The starting design is a 64-residue minibinder that lays its N-terminal loop and two helices against its target, a histidine phosphatase family protein from Acidihalobacter. Every structure and outcome described here is a computed prediction, and none has been confirmed by experiment.

Target sequence: MEVDLLRHGEPVGGLRYRGDGVDDPLSETGWRQMWAAVEGAPGWVRIVSSPMRRAHAFAAALAERLGIACTTDPRLREVGMGAWEGLTREQVQAADAQAFAAYYANPVVGRPPGAESLESLCLRVNAALDDLRGDGPLLVVAHAGVMRAAIARAVEGSAAAMMRIPVPYAGMTRLRRDARGWALVGHSIG

Starting binder sequence: KVKTDPDNDWAVFARRKDVIAEMADENGLTPEQRAELQVIMVGAYFEYGLSPEQMREKAKEVLR

Predicted complex (target, then binder):
Amino acid sequence: MEVDLLRHGEPVGGLRYRGDGVDDPLSETGWRQMWAAVEGAPGWVRIVSSPMRRAHAFAAALAERLGIACTTDPRLREVGMGAWEGLTREQVQAADAQAFAAYYANPVVGRPPGAESLESLCLRVNAALDDLRGDGPLLVVAHAGVMRAAIARAVEGSAAAMMRIPVPYAGMTRLRRDARGWALVGHSIG
Amino acid sequence: KVKTDPDNDWAVFARRKDVIAEMADENGLTPEQRAELQVIMVGAYFEYGLSPEQMREKAKEVLR
């Protein structure tokens, strides 16, 4: 079974940390990015999305255009960013430069106060993907953290390694699931 | 100032992190000195968008 993962396009509200607590919708640019990304679609038979507006709004619109089912799974929401949600880099750095630096030194240990652990993210994302049924191809519309978690499992990578994976707005990743588990087919830079 | 997507900052910064760690080790920094260097260098990266080589040169300047 093939599964394509699509990161949402650019949301409204500028450059800030959002996590799972800030539910900004797609910007006009974000909509254009996502429509461009699905040109030449491989014939997806259904869509599963994060329930967050920046992912689900496009997933629902695409499903309507293609005449296929769209469902949501809350396990596909972005990684929680805790106290940093809604803040710009500048605001976080001004409030606590040491915490800001600690995150960029080690995002596993130095995660923002109240943030979701990378382990929790991986567990819930992997469970959501393992629950997918049918012969595909399927489309999952979600977030950078979700795609990193899925890639990391497919390649047997560590939590620290997953954060090294760039996931551009409207970036696409193809995974394959068979009897031996998950494999990475390709990861696109947007 | 860095103007890219915050959700990709760590992926871009990973190579800069390696430079900071190397400079800290080469200069025998204590954990407290390493933490202070990290604050300065992370701030400089997000202000100026420094390359890994520019990060190394900045670290030399800071440690002088």
């Amino acid at each position: 079974m093939e599964v394509d993962l699509l990161r949402h396009g650019e949301p409204v509200g500028g450059l800030r940390y959002r996590g799972d607590g800030v539910d900004d919708p797609l910007s006009e640019t974000g909509w254009r990015q996502m429509w461009a990304a699905v040109e030449g679609a491989p014939g997806w038979v259904r869509i599963v999305s994060s329930p967050m507006r920046r992912a689900h709004a496009f997933a629902a619109a695409l499903a309507e255009r293609l005449g296929i089912a769209c469902t949501t799974d809350p396990r596909l929401r972005e990684v929680g960013m805790g106290a940093w949600e809604g803040l710009t880099r500048e605001q976080v750095q001004a409030a606590d430069a040491q915490a800001f630096a600690a995150y960029y030194a080690n995002p596993v240990v130095g995660r923002p106060p109240g943030a979701e652990s990378l382990e929790s993210l991986c567990l819930r994302v992997n469970a959501a993907l393992d629950d997918l049924r049918g012969d595909g191809p399927l489309l999952v519309v979600a977030h950078a953290g979700v795609m990193r978690a899925a890639i990391a499992r497919a390649v047997e990578g560590s939590a620290a390694a997953m954060m090294r994976i760039p996931v551009p707005y409207a970036g696409m990743t193809r995974l394959r699931r068979d009897a031996r588990g998950w494999a990475l087919v390709g990861h696109s830079i947007g | 100032k860095v103007k890219t997507d915050p959700d990709n900052d760590w992926a871009v910064f990973a190579r800069r992190k390696d430079v900071i760690a190397e400079m800290a080790d080469e200069n025998g920094l204590t954990p407290e000195q390493r933490a202070e260097l990290q604050v300065i260098m992370v701030g400089a990266y997000f202000e100026y968008g420094l390359s890994p080589e520019q990060m190394r040169e900045k670290a030399k300047e800071v440690l002088r």

In the binder's loop, Pro6 rests on target Leu15, Arg16 and Tyr17, while Asp5 and Asp7 form salt bridges with target Arg7, and Asn8 hydrogen-bonds to target Arg148 and the backbone of Val167. The first helix pairs Asp9 with target Arg89 and Asp18 with target Arg164, and sets Trp10 and Phe13 against target Tyr104. The second helix brings Val39, Val42 and Phe46 to the target helix bearing Phe100, Ala101 and Tyr104. Each variant is compared with its parent, the best design up to that point.

What happens with W10Y? Binder Trp10, early in the first helix, lies against target Tyr104, Pro107, Met163 and Arg164 and hydrogen-bonds to the backbone of Tyr103.

Prediction: The variant scores above the starting design and becomes the parent. Tyr10 keeps the contacts with Tyr104, Pro107 and Met163 but gives up Arg164 and the hydrogen bond. Elsewhere, binder Asp9 replaces Pro6 in packing against target Arg89, and binder Lys17 gains a hydrogen bond to the backbone of target Ala105. A side chain smaller than tryptophan may let the helix settle more comfortably.

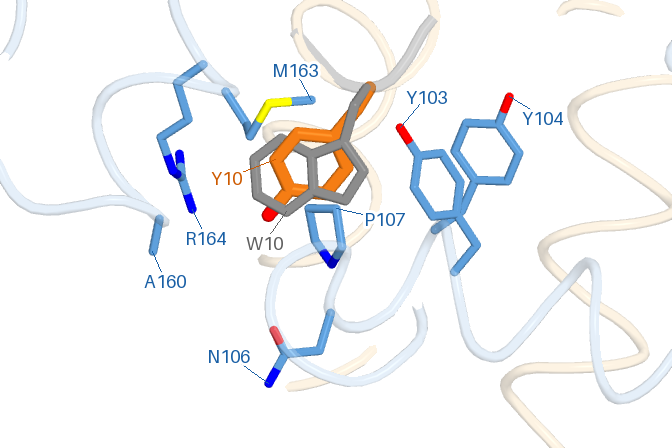
W10Y beside target Tyr103, Tyr104, Pro107, Met163 and Arg164, with the old side chain in gray, the new one in orange and target residues in blue. Here and below, any dashes link polar atoms that lie close in one sampled model; the text follows the consensus of the predictions, so the two can differ.

How does R15P fare? Binder Arg15 sits within the first helix and has no lasting contact with the target.

Prediction: Predicted affinity decreases sharply, and the parent stays. Pro15 and Tyr10 both touch target Arg164, but Tyr10 leaves target Tyr104. The loop also rearranges around target Arg89, where Val2 loses its backbone hydrogen bond while Thr4 and Pro6 gain contacts. Proline lacks the amide hydrogen that a helix relies on, so it probably distorts the segment carrying much of the interface.

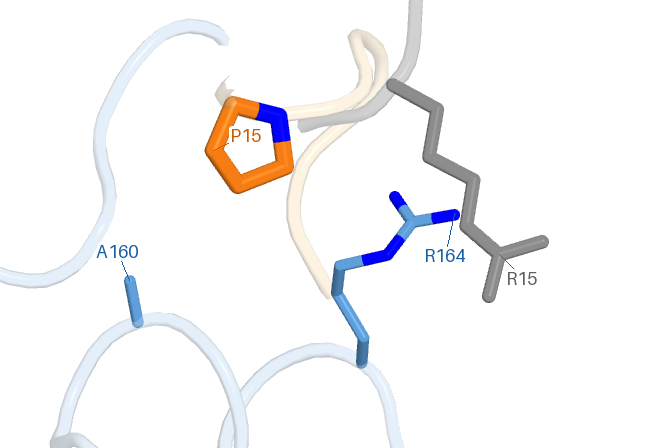
R15P near target Ala160 and Arg164, with the parent binder superimposed on the variant's pose.

Does K1S make a difference? Lys1, at the tip of the binder's loop, only grazes target Glu90.

Prediction: The variant scores level with the parent and is not kept. Ser1 has the same faint contact. Lysine could in principle pair with glutamate, but an exposed chain end is often too mobile for that attraction to contribute much.

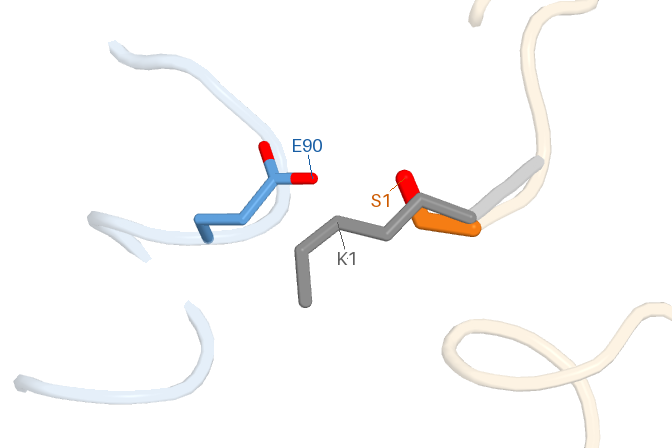
K1S beside target Glu90.

What does an extra carbon do in V42I? Binder Val42, in the second helix, nestles against target Phe100, Ala101 and Tyr104.

Prediction: Expected binding is essentially unchanged, so valine stays. Ile42 meets the same target residues. Both side chains are branched and nonpolar, and this patch seems to accommodate the larger one without rewarding it.

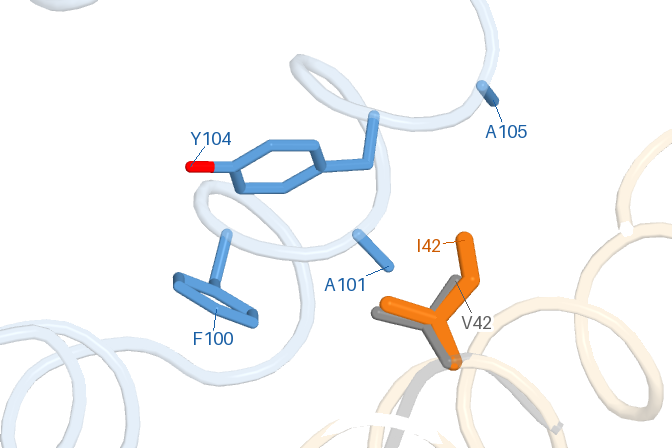
V42I with target Phe100, Ala101, Tyr104 and Ala105.

What about T4S, back in the loop? Binder Thr4 uses its backbone to hydrogen-bond to target Arg89.

Prediction: The two designs score about the same, and Thr4 is retained. Ser4 preserves the backbone bond and adds one from its side chain, while packing against Arg89 passes from binder Asp9 to Pro6. An exposed hydrogen bond competes with water, which may be why the addition brings no clear benefit.

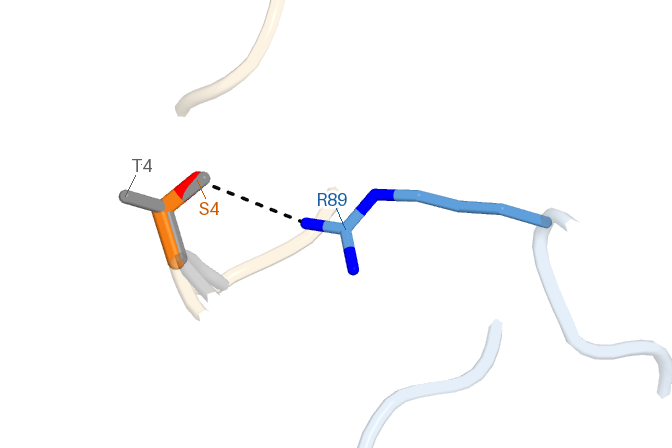
T4S next to target Arg89.

And if T4D puts a negative charge there? The threonine it replaces holds the positively charged target Arg89 through the main chain.

Prediction: Predicted affinity hardly moves, leaving the parent in place. Asp4 keeps the backbone bond but forms no salt bridge, and binder Pro6 again takes over from Asp9 in packing on Arg89. With threonine, serine and aspartate all comparable, the backbone appears to do the work at this position.

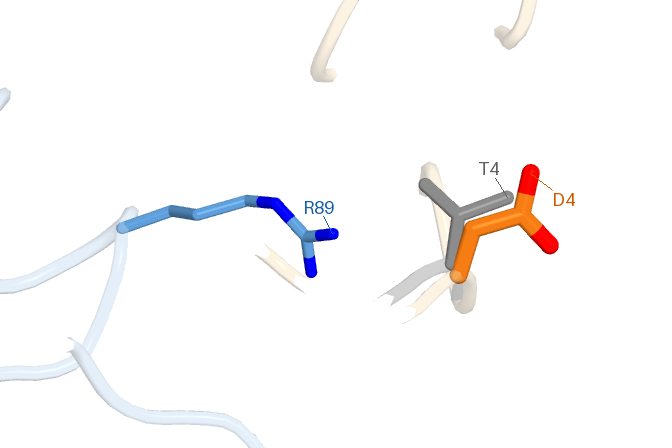
T4D next to target Arg89.

What follows from P6Q? The ring of binder Pro6 lies against a target loop, touching Leu15, Arg16 and Tyr17.

Prediction: This variant is predicted to bind far worse and is set aside. It cannot be placed reliably on the target, so there are no new contacts to interpret. Proline both restricts the backbone and offers a compact nonpolar surface, and a flexible, polar glutamine plausibly sacrifices the loop's shape along with its fit.

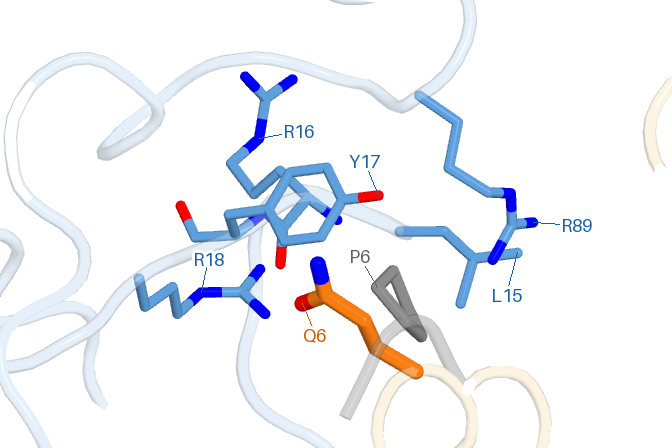
P6Q overlaid on the parent's pose, with target Leu15, Arg16, Tyr17, Arg18 and Arg89.

How does the interface respond to K17A? Binder Lys17, in the first helix, touches target Ala105 and hydrogen-bonds to its backbone, with the positive charge of target Arg164 nearby.

Prediction: The substitution is expected to help, and W10Y/K17A becomes the parent. Ala17 only brushes target Tyr104 and Ala105, while binder Gln38 now rests against Ala105. Relief of the repulsion from Arg164 probably outweighs the lost hydrogen bond, and alanine's preference for helices may contribute too.

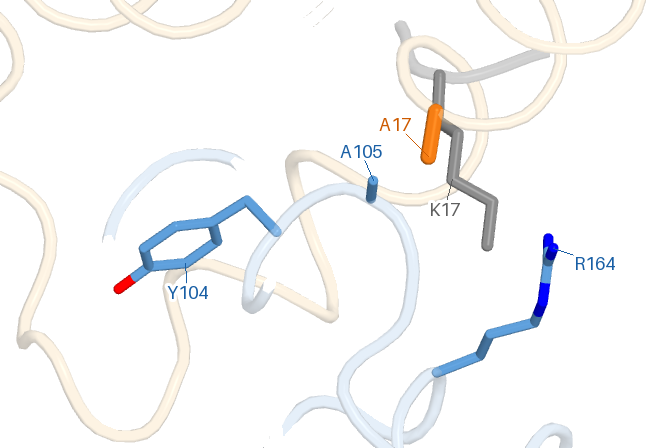
K17A among target Tyr104, Ala105 and Arg164.

What does a large aromatic ring do in K3W? Lys3, in the binder's loop, makes only glancing contact with target Leu15 and Arg89.

Prediction: The variant scores below the parent and is dropped. Trp3 packs against Arg89, as does binder Pro6 in place of Asp9, and binder Ala17 settles onto target Ala105. These contacts do not explain the decline, since the same exchange between Pro6 and Asp9 is harmless in T4S and T4D. The bulky ring may strain the loop's preferred shape.

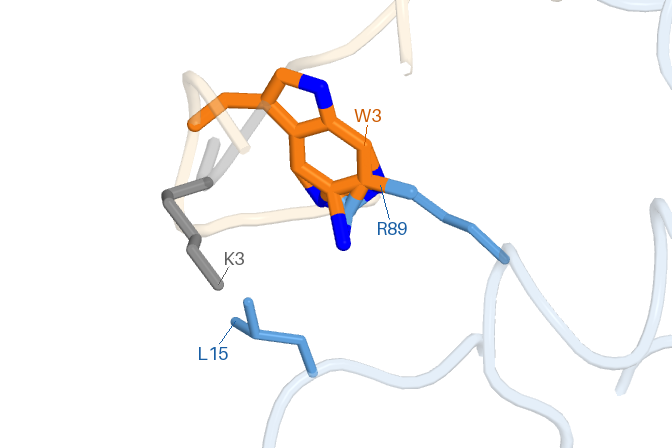
K3W with target Leu15 and Arg89.

What if Y10V takes a ring away? In the parent, Tyr10 sits against target Tyr104, Pro107 and Met163.

Prediction: Modelled binding is about the same, and tyrosine stays. Val10 holds on to Pro107 and Met163 and trades Tyr104 for target Tyr103. Binder Asp9 loses its hydrogen bond to target Tyr104 and its packing on Arg89, while binder Asn8, Ala11 and Ala17 pick up target Pro166, Ile165 and Ala105, respectively. An aromatic ring seems unnecessary here, perhaps because small adjustments nearby compensate.

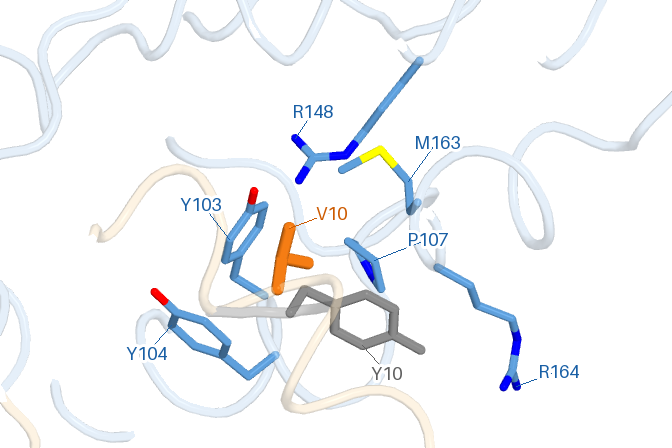
Y10V among target Tyr103, Tyr104, Pro107, Arg148, Met163 and Arg164.

Where does R15S land? It puts a small polar residue in place of binder Arg15, which has no consistent partner on the target.

Prediction: It scores on a par with the parent and is not carried forward. Ser15 finds no steady partner either. Arginine therefore looks dispensable, which supports the reading that the cost of R15P comes from proline's effect on the helix.

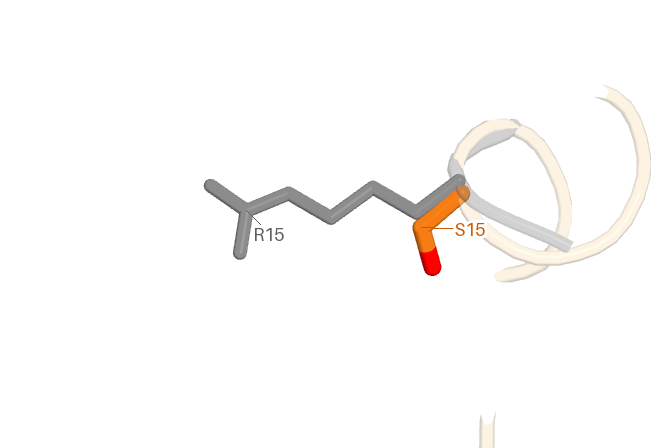
R15S on the binder, with no target residue near enough to be drawn.

Does the longer reach of D18E change anything? Binder Asp18, in the first helix, forms a salt bridge with target Arg164.

Prediction: Predicted affinity holds steady, so Asp18 remains. Glu18 makes the same salt bridge, and over at target Arg89, binder Thr4 gains a hydrogen bond as Asp9 loses its packing. The long, flexible side chain of Arg164 can presumably meet either acid.

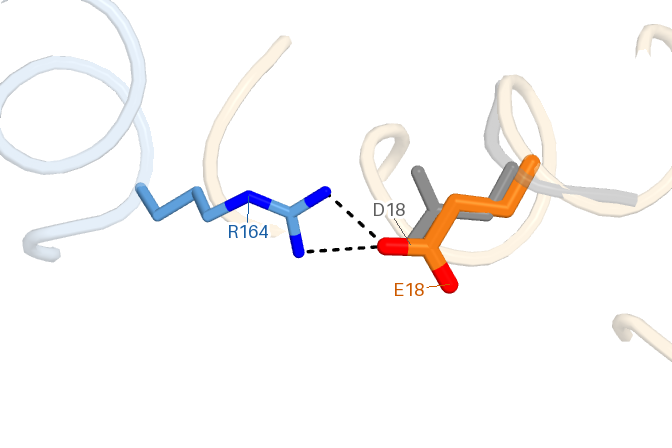
D18E beside target Arg164.

What happens when D7G removes a side chain altogether? Asp7, in the binder's loop, pairs with target Arg7, lies near the like charge of target Glu78, and hydrogen-bonds through its backbone to target Arg148.

Prediction: The substitution is expected neither to help nor to hurt, and it is not adopted. Gly7 retains the backbone bond, and binder Ala17 gains contact with target Ala105. The attraction to Arg7 and the repulsion from Glu78 disappear together, so their effects may roughly cancel.

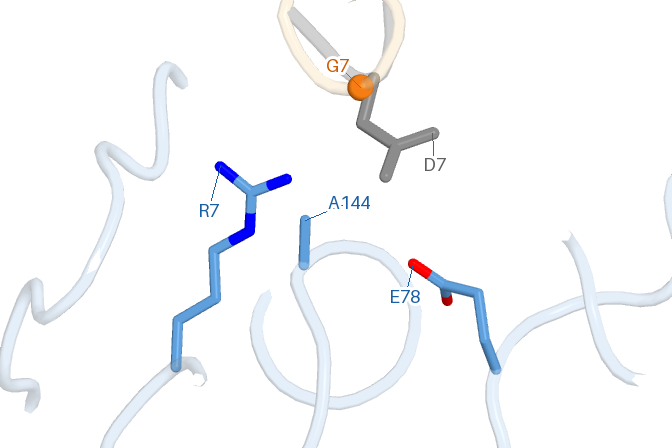
D7G with target Arg7, Glu78 and Ala144.

How does K3T compare? A short, branched side chain replaces binder Lys3, which skims target Leu15 and Arg89.

Prediction: There is no appreciable change in computed binding, and the parent stands. Thr3 touches the same residues just as lightly. Removing a positive charge brings no apparent gain here, perhaps because the lysine can keep its charge away from Arg89.

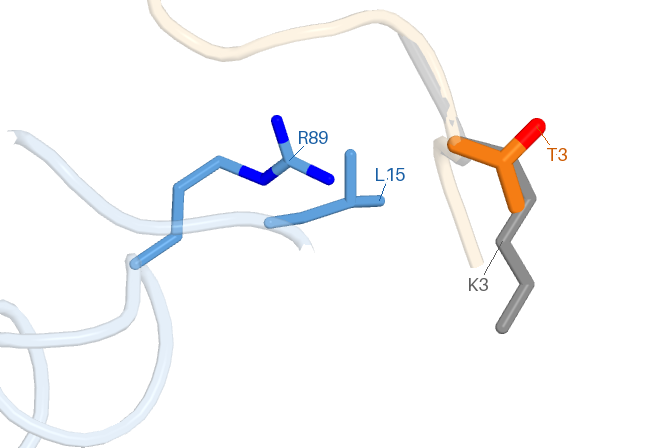
K3T with target Leu15 and Arg89.

What does an acid do in Y10E? Binder Tyr10 presents its ring to target Tyr104, Pro107 and Met163.

Prediction: The variant is predicted to bind about as well as the parent, which is retained. Glu10 lies along target Tyr103, Pro107 and Met163, hydrogen-bonds to Tyr103 and forms a salt bridge with target Arg148. Binder Asn8 loses its own bond to Arg148, Asp5 gains one to target Tyr169, and contacts around target Arg89 reshuffle. The polar gains may simply offset the losses. Tyrosine, valine and glutamate all reach Pro107 and Met163 with less bulk than tryptophan, which may be what matters.

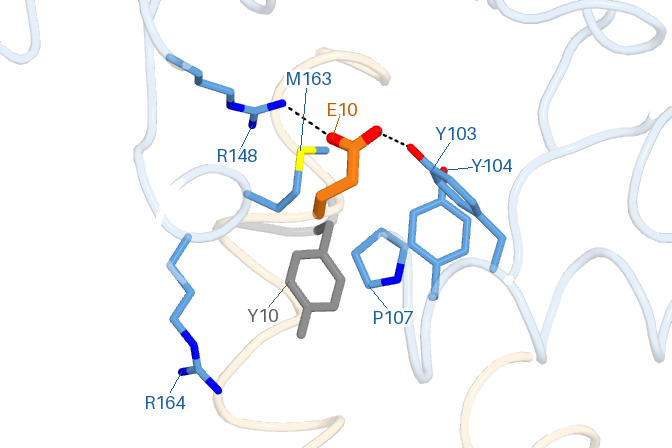
Y10E among target Tyr103, Tyr104, Pro107, Arg148, Met163 and Arg164.

What comes of K3N? It places a neutral amide where binder Lys3 lightly touches target Leu15 and Arg89.

Prediction: The variant scores much like the parent, and lysine stays. Asn3 remains at the fringe of the same target residues. Lysine, threonine and asparagine appear interchangeable here, which suggests that the penalty for K3W comes from tryptophan's size or nonpolar character rather than from the lost charge.

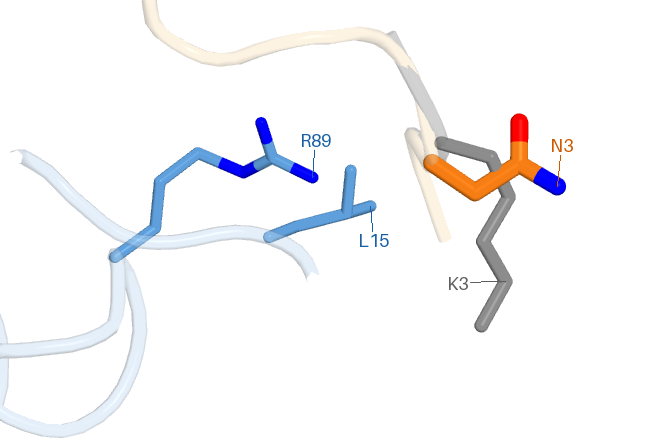
K3N with target Leu15 and Arg89.

The best design of the series is W10Y/K17A, which scores far above the starting design and has a confidently predicted interface.

Its sequence is: KVKTDPDNDYAVFARRADVIAEMADENGLTPEQRAELQVIMVGAYFEYGLSPEQMREKAKEVLR

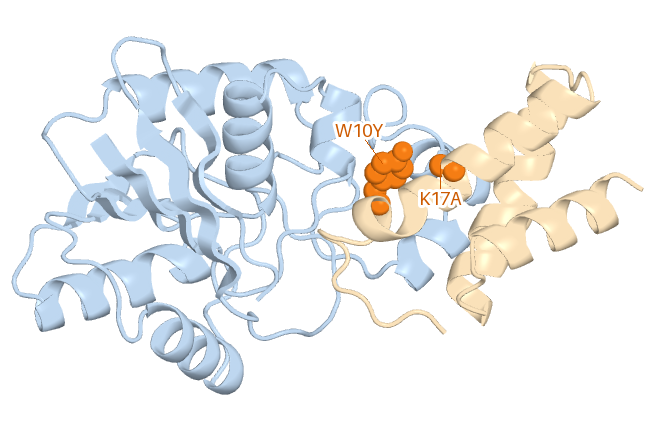
The whole final complex, with the target in pale blue, the binder in pale orange and the substituted side chains Tyr10 and Ala17 as orange spheres.

What, then, does this target want from a binder? The predictions favor a loop with proline at position 6, fitted against target Leu15, Arg16 and Tyr17, followed by an undistorted first helix. At position 10 they favor a side chain smaller than tryptophan that still reaches target Pro107 and Met163, and at position 17 they prefer small, neutral alanine to lysine. Nearby target Arg164 pairs equally well with aspartate or glutamate at binder position 18.

The best model also covers target Tyr104 and its neighbors with nonpolar Phe13, Val42 and Phe46, and isoleucine serves as well at 42. It meets target Arg7, Arg148 and Arg89 with binder Asp5, Asn8 and Asp9, although these polar residues and the phenylalanines are never varied, so their importance is inferred from contacts alone. Binder positions 1, 3, 4, 7 and 15 each tolerate the small polar residues or glycine tried there. The choices expected to hurt are glutamine in place of Pro6, proline within the helix at 15, tryptophan at 3 or 10, and a positive charge at 17 beside target Arg164.